The target was a STAS domain-containing protein from Gluconobacter, and its sequence may represent a single domain. The site was a mostly helical surface, with nonpolar side chains and glycines interspersed with polar and charged residues.

Target sequence: MDVLVLPEMLDTGYAVPFSELLKNEDKGFCLDGSHVARVGGLCFQLMVSAYRTAQQQNASFEIRNASDAMRESLRIMGGDFLLTAGEKA

Starting minibinder, 89 residues: SNAALIEVLVEAKGMTREEAERLIASREPEELEIFELFAEGFLELLERGKGQGISRERLEEMARYWFDDGEPPRVERAADFMLRVISRN

Backbone model:
């Protein structure tokens, strides 16, 4: 699995394509958040689901280069744990 | 079961039950799976927030991120629902 570069808007319109990209779960997940301006609830829950799948499979989950906006979105929604998950690999 | 999705659509987003059921009937199975994941994750987050004294202002901030449309009446409704859930024992 290569690094998945996230788009600027992780909103409702991205949820279906994002879900399809995340179905390749057995190799772990590496997401680049450098361009992200906002994270909505649907895409947030898809990331939580990916994180949980990675844990169950003893695979990695990592967000690299998270923008300030992405970090704030995740903090607001209770998802700070997604930002530190790669440190436990 | 669509129970969690119906609850979130009705209580947080302000749909009638009939509107929620029509939405569910009109969606492709893949889309419903994502919506159900969202609804279950949202309700799980609220359950973990019980007893933590989360302010109304904080709940409104969370609702703006969880529900993309951000319209003031829907944010207030979502926050009212969230407050009811986290306040009951």
């Amino acid at each position: 699995m290569d690094v998945l570069v996230l788009p600027e808007m992780l909103d409702t319109g991205y949820a279906v394509p994002f879900s399809e990209l995340l179905k390749n779960e057995d190799k772990g997940f590496c997401l680049d958040g450098s361009h992200v301006a906002r994270v909505g609830g649907l895409c947030f829950q898809l990331m939580v689901s990916a994180y949980r799948t990675a844990q169950q499979q003893n695979a990695s989950f990592e967000i690299r280069n998270a923008s300030d906006a992405m970090r704030e979105s995740l903090r607001i929604m209770g998802g700070d744990f997604l930002l530190t998950a790669g440190e436990k690999a | 079961s669509n129970a969690a999705l119906i609850e979130v659509l009705v209580e947080a987003k302000g749909m009638t039950r009939e509107e929620a059921e029509r939405l569910i009937a009109s969606r492709e199975p893949e889309e419903l799976e994502i919506f159900e994941l969202f609804a279950e994750g949202f309700l799980e987050l609220l359950e973990r927030g019980k007893g933590q004294g989360i302010s109304r202002e904080r709940l409104e901030e969370m609702a703006r991120y969880w529900f993309d449309d951000g319209e003031p009446p829907r944010v207030e409704r979502a926050a009212d629902f969230m407050l009811r859930v986290i306040s009951r024992n």

The binder faced the site with helix 3, helix 4 and the loop that follows. Each mutant was built on and compared with the template, meaning the best design so far. All structures here were computer models, and all effects on binding were predicted from them rather than measured.

The first mutant combined I34R, R58N and R64A and was predicted to bind far more weakly. In the template, binder I34 on helix 3 lay against target A15, V16, S19 and L46. On helix 4, R58 hydrogen-bonded to the backbone of target I76, and the R64 backbone to target R38. The mutant could not be placed reliably. A charge in the largely nonpolar patch around position 34 was a plausible cause, though the three effects were not separated.

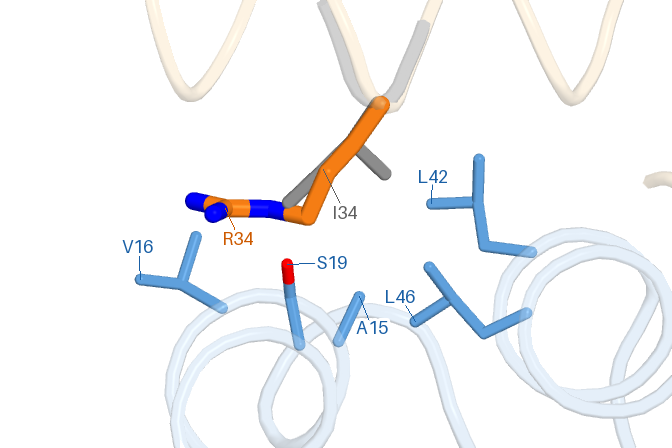
I34R overlaid on the template pose near target A15, V16, S19, L42 and L46, with the old side chain gray, the new one orange and target residues blue. Only one of the repeated predictions is pictured each time, with dashes for its possible hydrogen bonds; only those that persist from model to model count as bonds in the text.

E61P was computed to be strongly unfavorable. Binder E61 had rested on target I76, close to the like charge of target E72. Removing that charge might have helped, but no dependable complex emerged. Proline lacks the amide hydrogen needed for helical hydrogen bonding and probably disturbed helix 4.

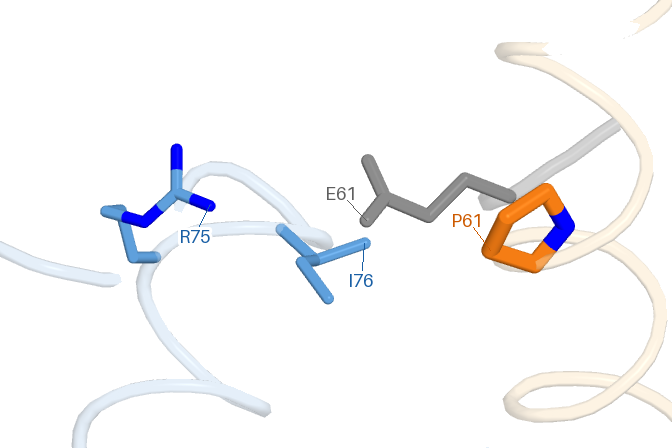
E61P beside target R75 and I76.

The loop mutation G70D was predicted to impair binding. Binder G70 had made no consistent contact with the target, and the mutant's placement was uncertain, so the contacts did not explain the result.

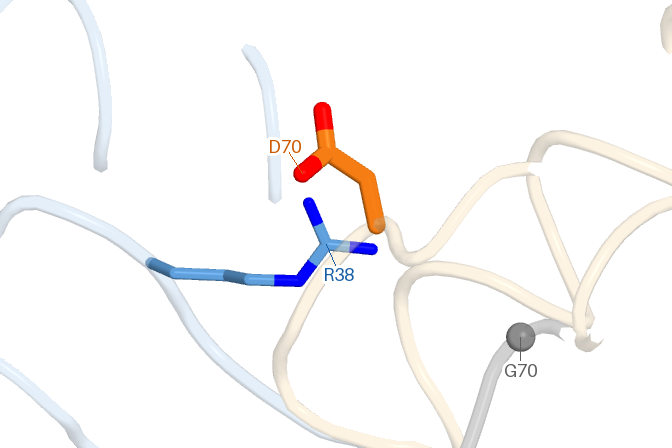
G70D overlaid on the template pose near target R38.

With E44V on helix 3, the design was predicted to bind more weakly. Binder E44 had formed a salt bridge with target R52, and the mutant had no well-defined binding mode. The cost may have come less from the missing charge than from valine itself, which is short, nonpolar and poorly suited to helices.

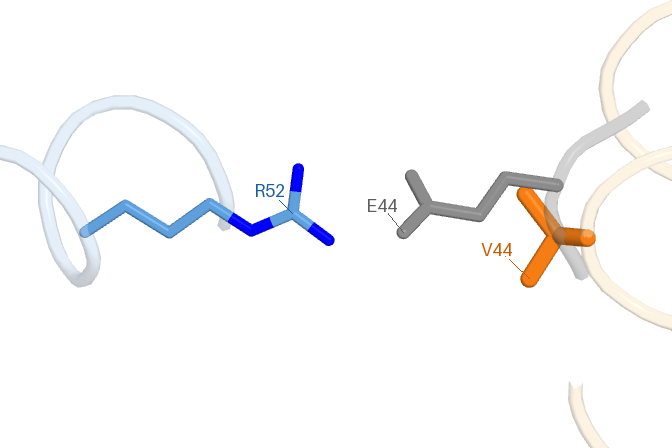
E44V superimposed on the template pose beside target R52.

Together, E30T, E44Q and Y65F were predicted to leave binding about the same. Binder T30 shed the repulsion with target E20, while Q44 only grazed target R52. F65 kept the backbone hydrogen bond with target G41 and the packing against S73, I76 and M77, but no longer lay on R38. The binder also shifted: its E7 reached target S19, near the like charge of E20, and its V8 met target L42, while its I34 left target A15, V16 and S19. Gains and losses may have cancelled, and the template was kept.

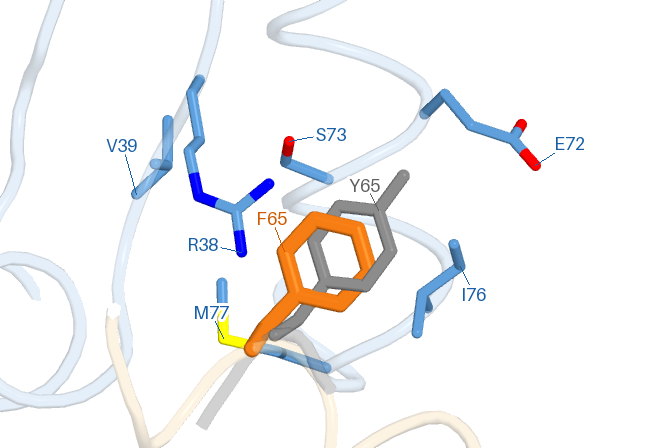
Y65F among target R38, V39, E72, S73, I76 and M77.

The combination of R27Y, L37E and Y65F was computed to be highly unfavorable, and it gave no credible bound arrangement. Binder R27, in a loop, had lacked a steady partner, whereas L37 on helix 3 had sat against target S49. Since Y65F had been tolerated in the previous mutant, suspicion fell on L37E, which would put a carboxylate where access to water was probably limited.

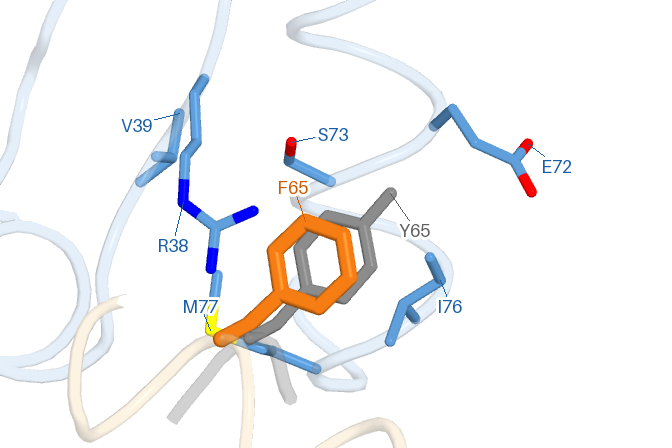
Y65F with target R38, V39, E72, S73, I76 and M77 around it.

A mutant carrying F35I, L45I and R58Q was predicted to bind much more weakly. On binder helix 3, F35 had covered target L42 and L45 had just reached target M77, while R58 on helix 4 had engaged target I76. The new contacts could not be assigned with confidence. Two beta-branched side chains in one helix may have fitted poorly, but no single mutation could be blamed.

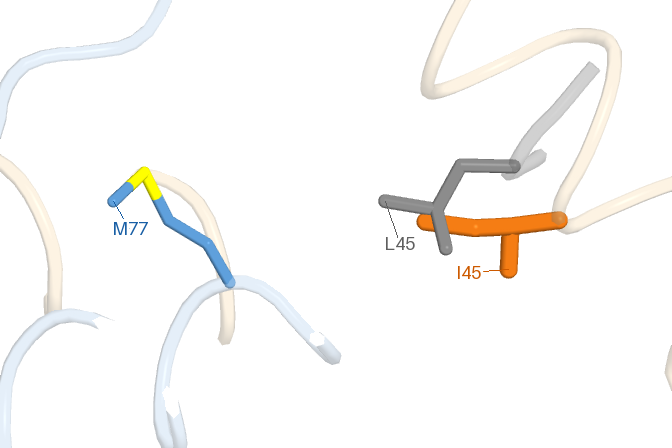
L45I overlaid on the template pose next to target M77.

L45F alone was predicted to improve binding greatly. Where leucine had only brushed target M77, the larger ring packed against it, and the polarizable side chain of methionine is a good partner for aromatics. Binder D68 gained contact with target D11, and binder R48 no longer sat near the like charge of target R52. Binder R58 lost its hydrogen bond and packing with target I76, a loss apparently outweighed by the better fit. This mutant became the template.

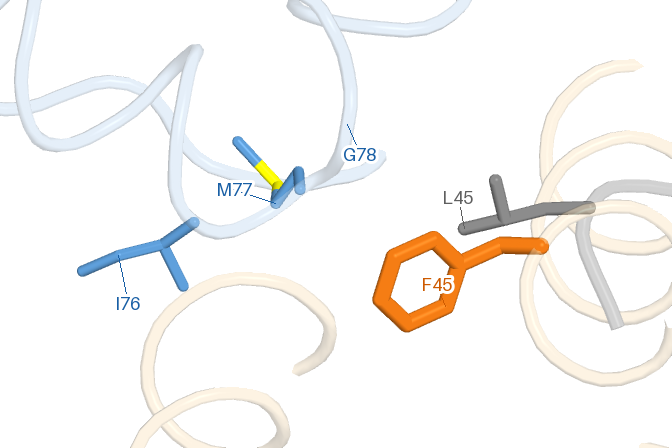
L45F facing target I76, M77 and G78.

Adding E61R, M62S and D69K was computed to be very unfavorable. Binder E61 and M62 on helix 4 had both leaned on target I76, and loop residue D69 had lightly touched target T12. No trustworthy pose was obtained. Serine probably gave up the nonpolar cover provided by methionine, although either charge reversal could also have contributed.

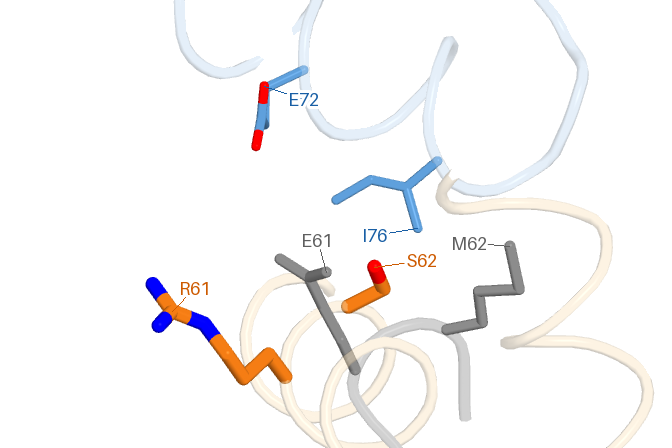
E61R and M62S superimposed on the template pose near target E72 and I76.

The single mutation F38I was predicted to impair binding severely. Binder F38 on helix 3 had lain over target G41 and L42, and the mutant found no convincing position on the target. Glycine leaves the backbone open to a flat ring, and the shorter, branched isoleucine presumably could not cover that surface despite being hydrophobic.

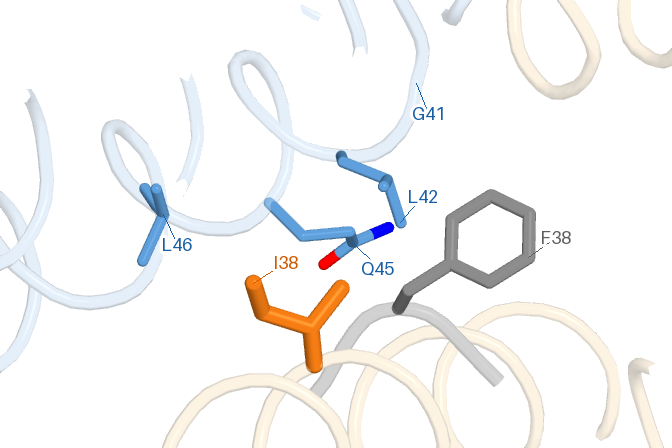
F38I opposite target G41, L42, Q45 and L46.

With E30L, G49L and G70D, the design was predicted to bind more tightly. On helix 3, binder L30 replaced a repulsion from target E20 with packing along target S19, E20 and K23, whereas L49 made no lasting contact. Binder D70 formed a salt bridge with target R38, and binder I34 gained target L42. Binder D68 left target G40 and came near the like charge of target D11. Because G70D alone had been computed to be unfavorable on the starting design, its effect either depended on context or was outweighed here. E30L was a plausible but unisolated source of the gain. All three mutations entered the template.

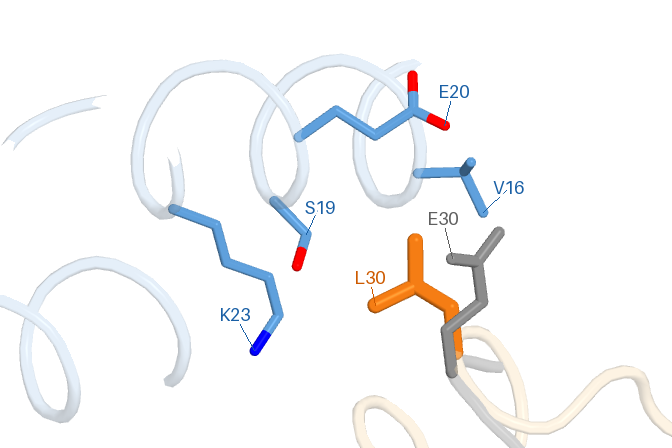
E30L alongside target V16, S19, E20 and K23.

E44Q on its own was computed to be roughly neutral and was not retained. The salt bridge to target R52 dwindled to a glancing contact, and binder D68 moved clear of the charge on target D11. The bridge therefore seemed dispensable, suggesting that the earlier valine had suffered from its shape or lack of polarity.

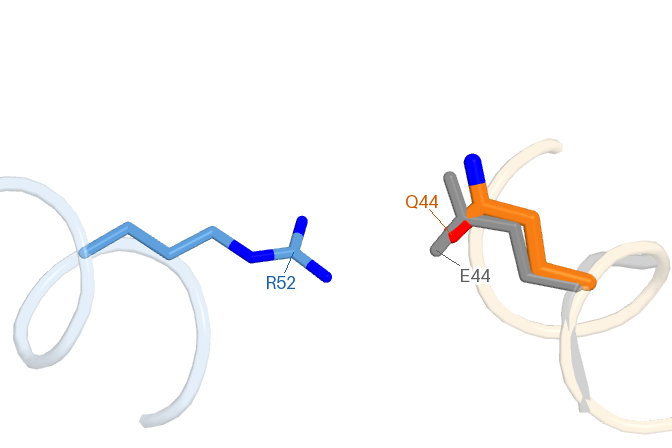
E44Q next to target R52.

For L37M, predicted binding was essentially unchanged. Leucine had contacted target S49, while the flexible methionine reached target Q45 and L46. Binder L30 lost target S19, and the repulsion between binder D68 and target D11 eased. One nonpolar fit appeared to substitute for another, and the template kept L37.

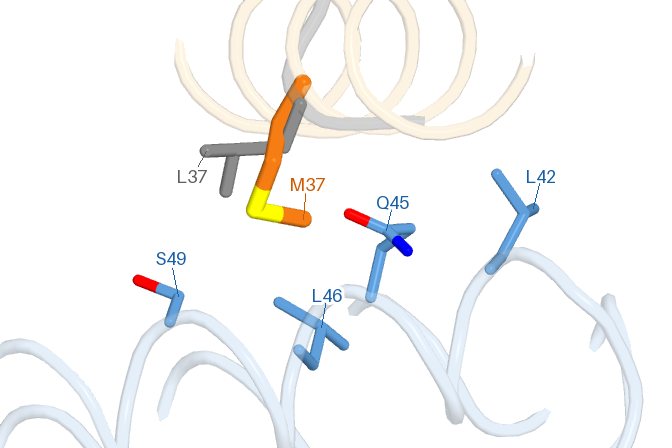
L37M near target L42, Q45, L46 and S49.

The mutant with F45Y, Y65E and W66M was predicted to bind far more weakly. Binder Y45 kept target G78 but lost M77, and binder M66 kept target G41, F44 and M77 but lost Q45. Binder E65 gained a salt bridge with target R38 and hydrogen bonds to R38 and S73, yet gave up the backbone bond to G41 and still lay against nonpolar I76 and M77. Among other shifts, binder R48 again approached the like charge of target R52. The new polar bonds probably could not repay the reduced aromatic packing and partial burial of a charge, though each mutation's share was unknown.

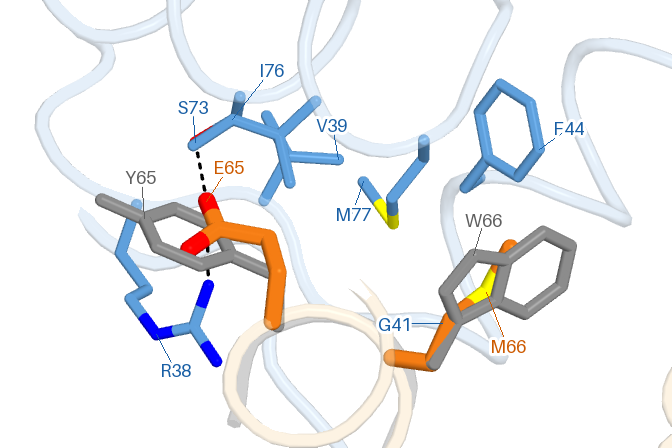
Y65E and W66M amid target R38, V39, G41, F44, S73, I76 and M77.

R64K on helix 4 was predicted to make little difference to binding. Arginine had skimmed target R38, and lysine hydrogen-bonded to it through the backbone, while binder L30 slipped off target S19. The preserved charge and a bond needing no particular side chain were consistent with this tolerance. The template stayed as it was.

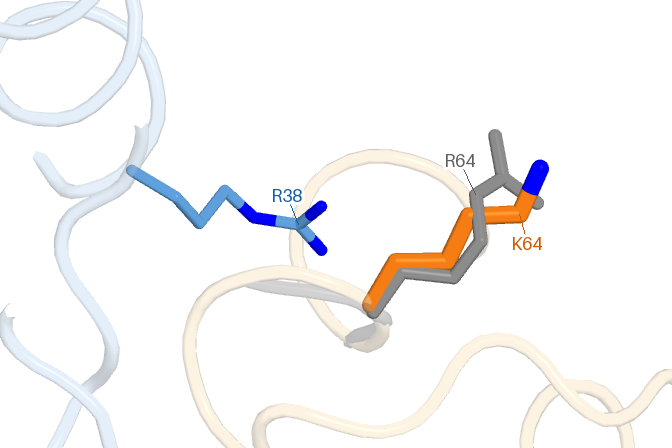
R64K beside target R38.

Combining F35H, W66R and D68K was predicted to impair binding heavily, and the complex could not be modelled with confidence. Binder F35 had covered target L42, and binder W66 had nestled against target F44, Q45 and M77. In the loop, binder D68 had hydrogen-bonded to both the backbone and side chain of target T12. Polar replacements for the two rings probably suited those surfaces poorly, and a charged lysine side chain cannot accept hydrogen bonds as aspartate does. Any of the three could have been responsible.

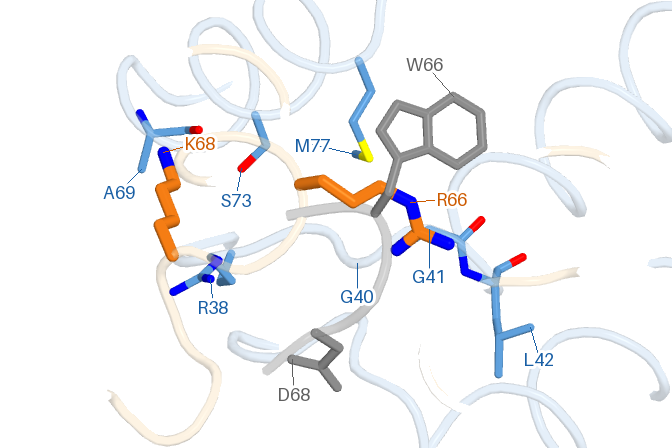
W66R and D68K overlaid on the template pose near target R38, G40, G41, L42, A69, S73 and M77.

The best design overall carried E30L, L45F, G49L and G70D and was predicted to bind far more tightly than the start.

Final sequence: SNAALIEVLVEAKGMTREEAERLIASREPLELEIFELFAEGFLEFLERLKGQGISRERLEEMARYWFDDDEPPRVERAADFMLRVISRN

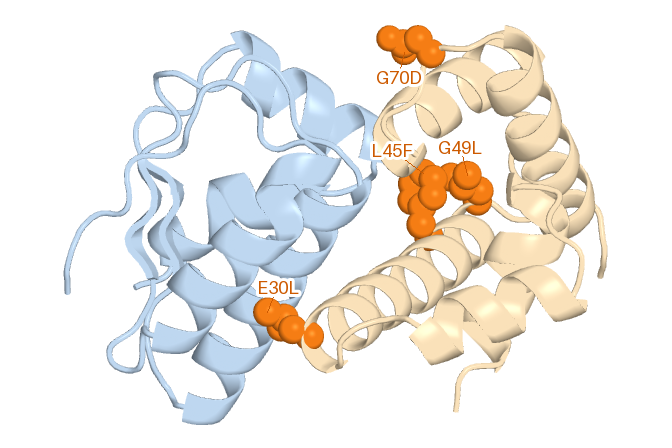
The whole final complex, with the target pale blue, the binder pale orange and side chains that differ from the start as orange spheres.

The predictions favored an aromatic center on the binder: F35 and F38 over target L42, F38 also over G41, and F45, Y65 and W66 around target M77. The evidence was clearest for phenylalanine at binder positions 38 and 45, where single mutations had large effects. Support for the other rings came from combined mutations, and phenylalanine was tolerated at 65 in one of them. Along helix 3, the favored designs had nonpolar side chains, with leucine at 30, isoleucine at 34 and either leucine or methionine at 37.

At the polar edge, binder position 44 accepted glutamate or glutamine, and position 64 arginine or lysine. The best model paired binder D68 with target T12 and binder D70 with target R38, although neither D70 nor L49 was shown to help by itself. The predictions argued against proline at binder position 61, valine at 44 and isoleucine at 38. Less directly, they also argued against shrinking binder M62 and against placing charges at the packing positions 34, 37, 65 and 66.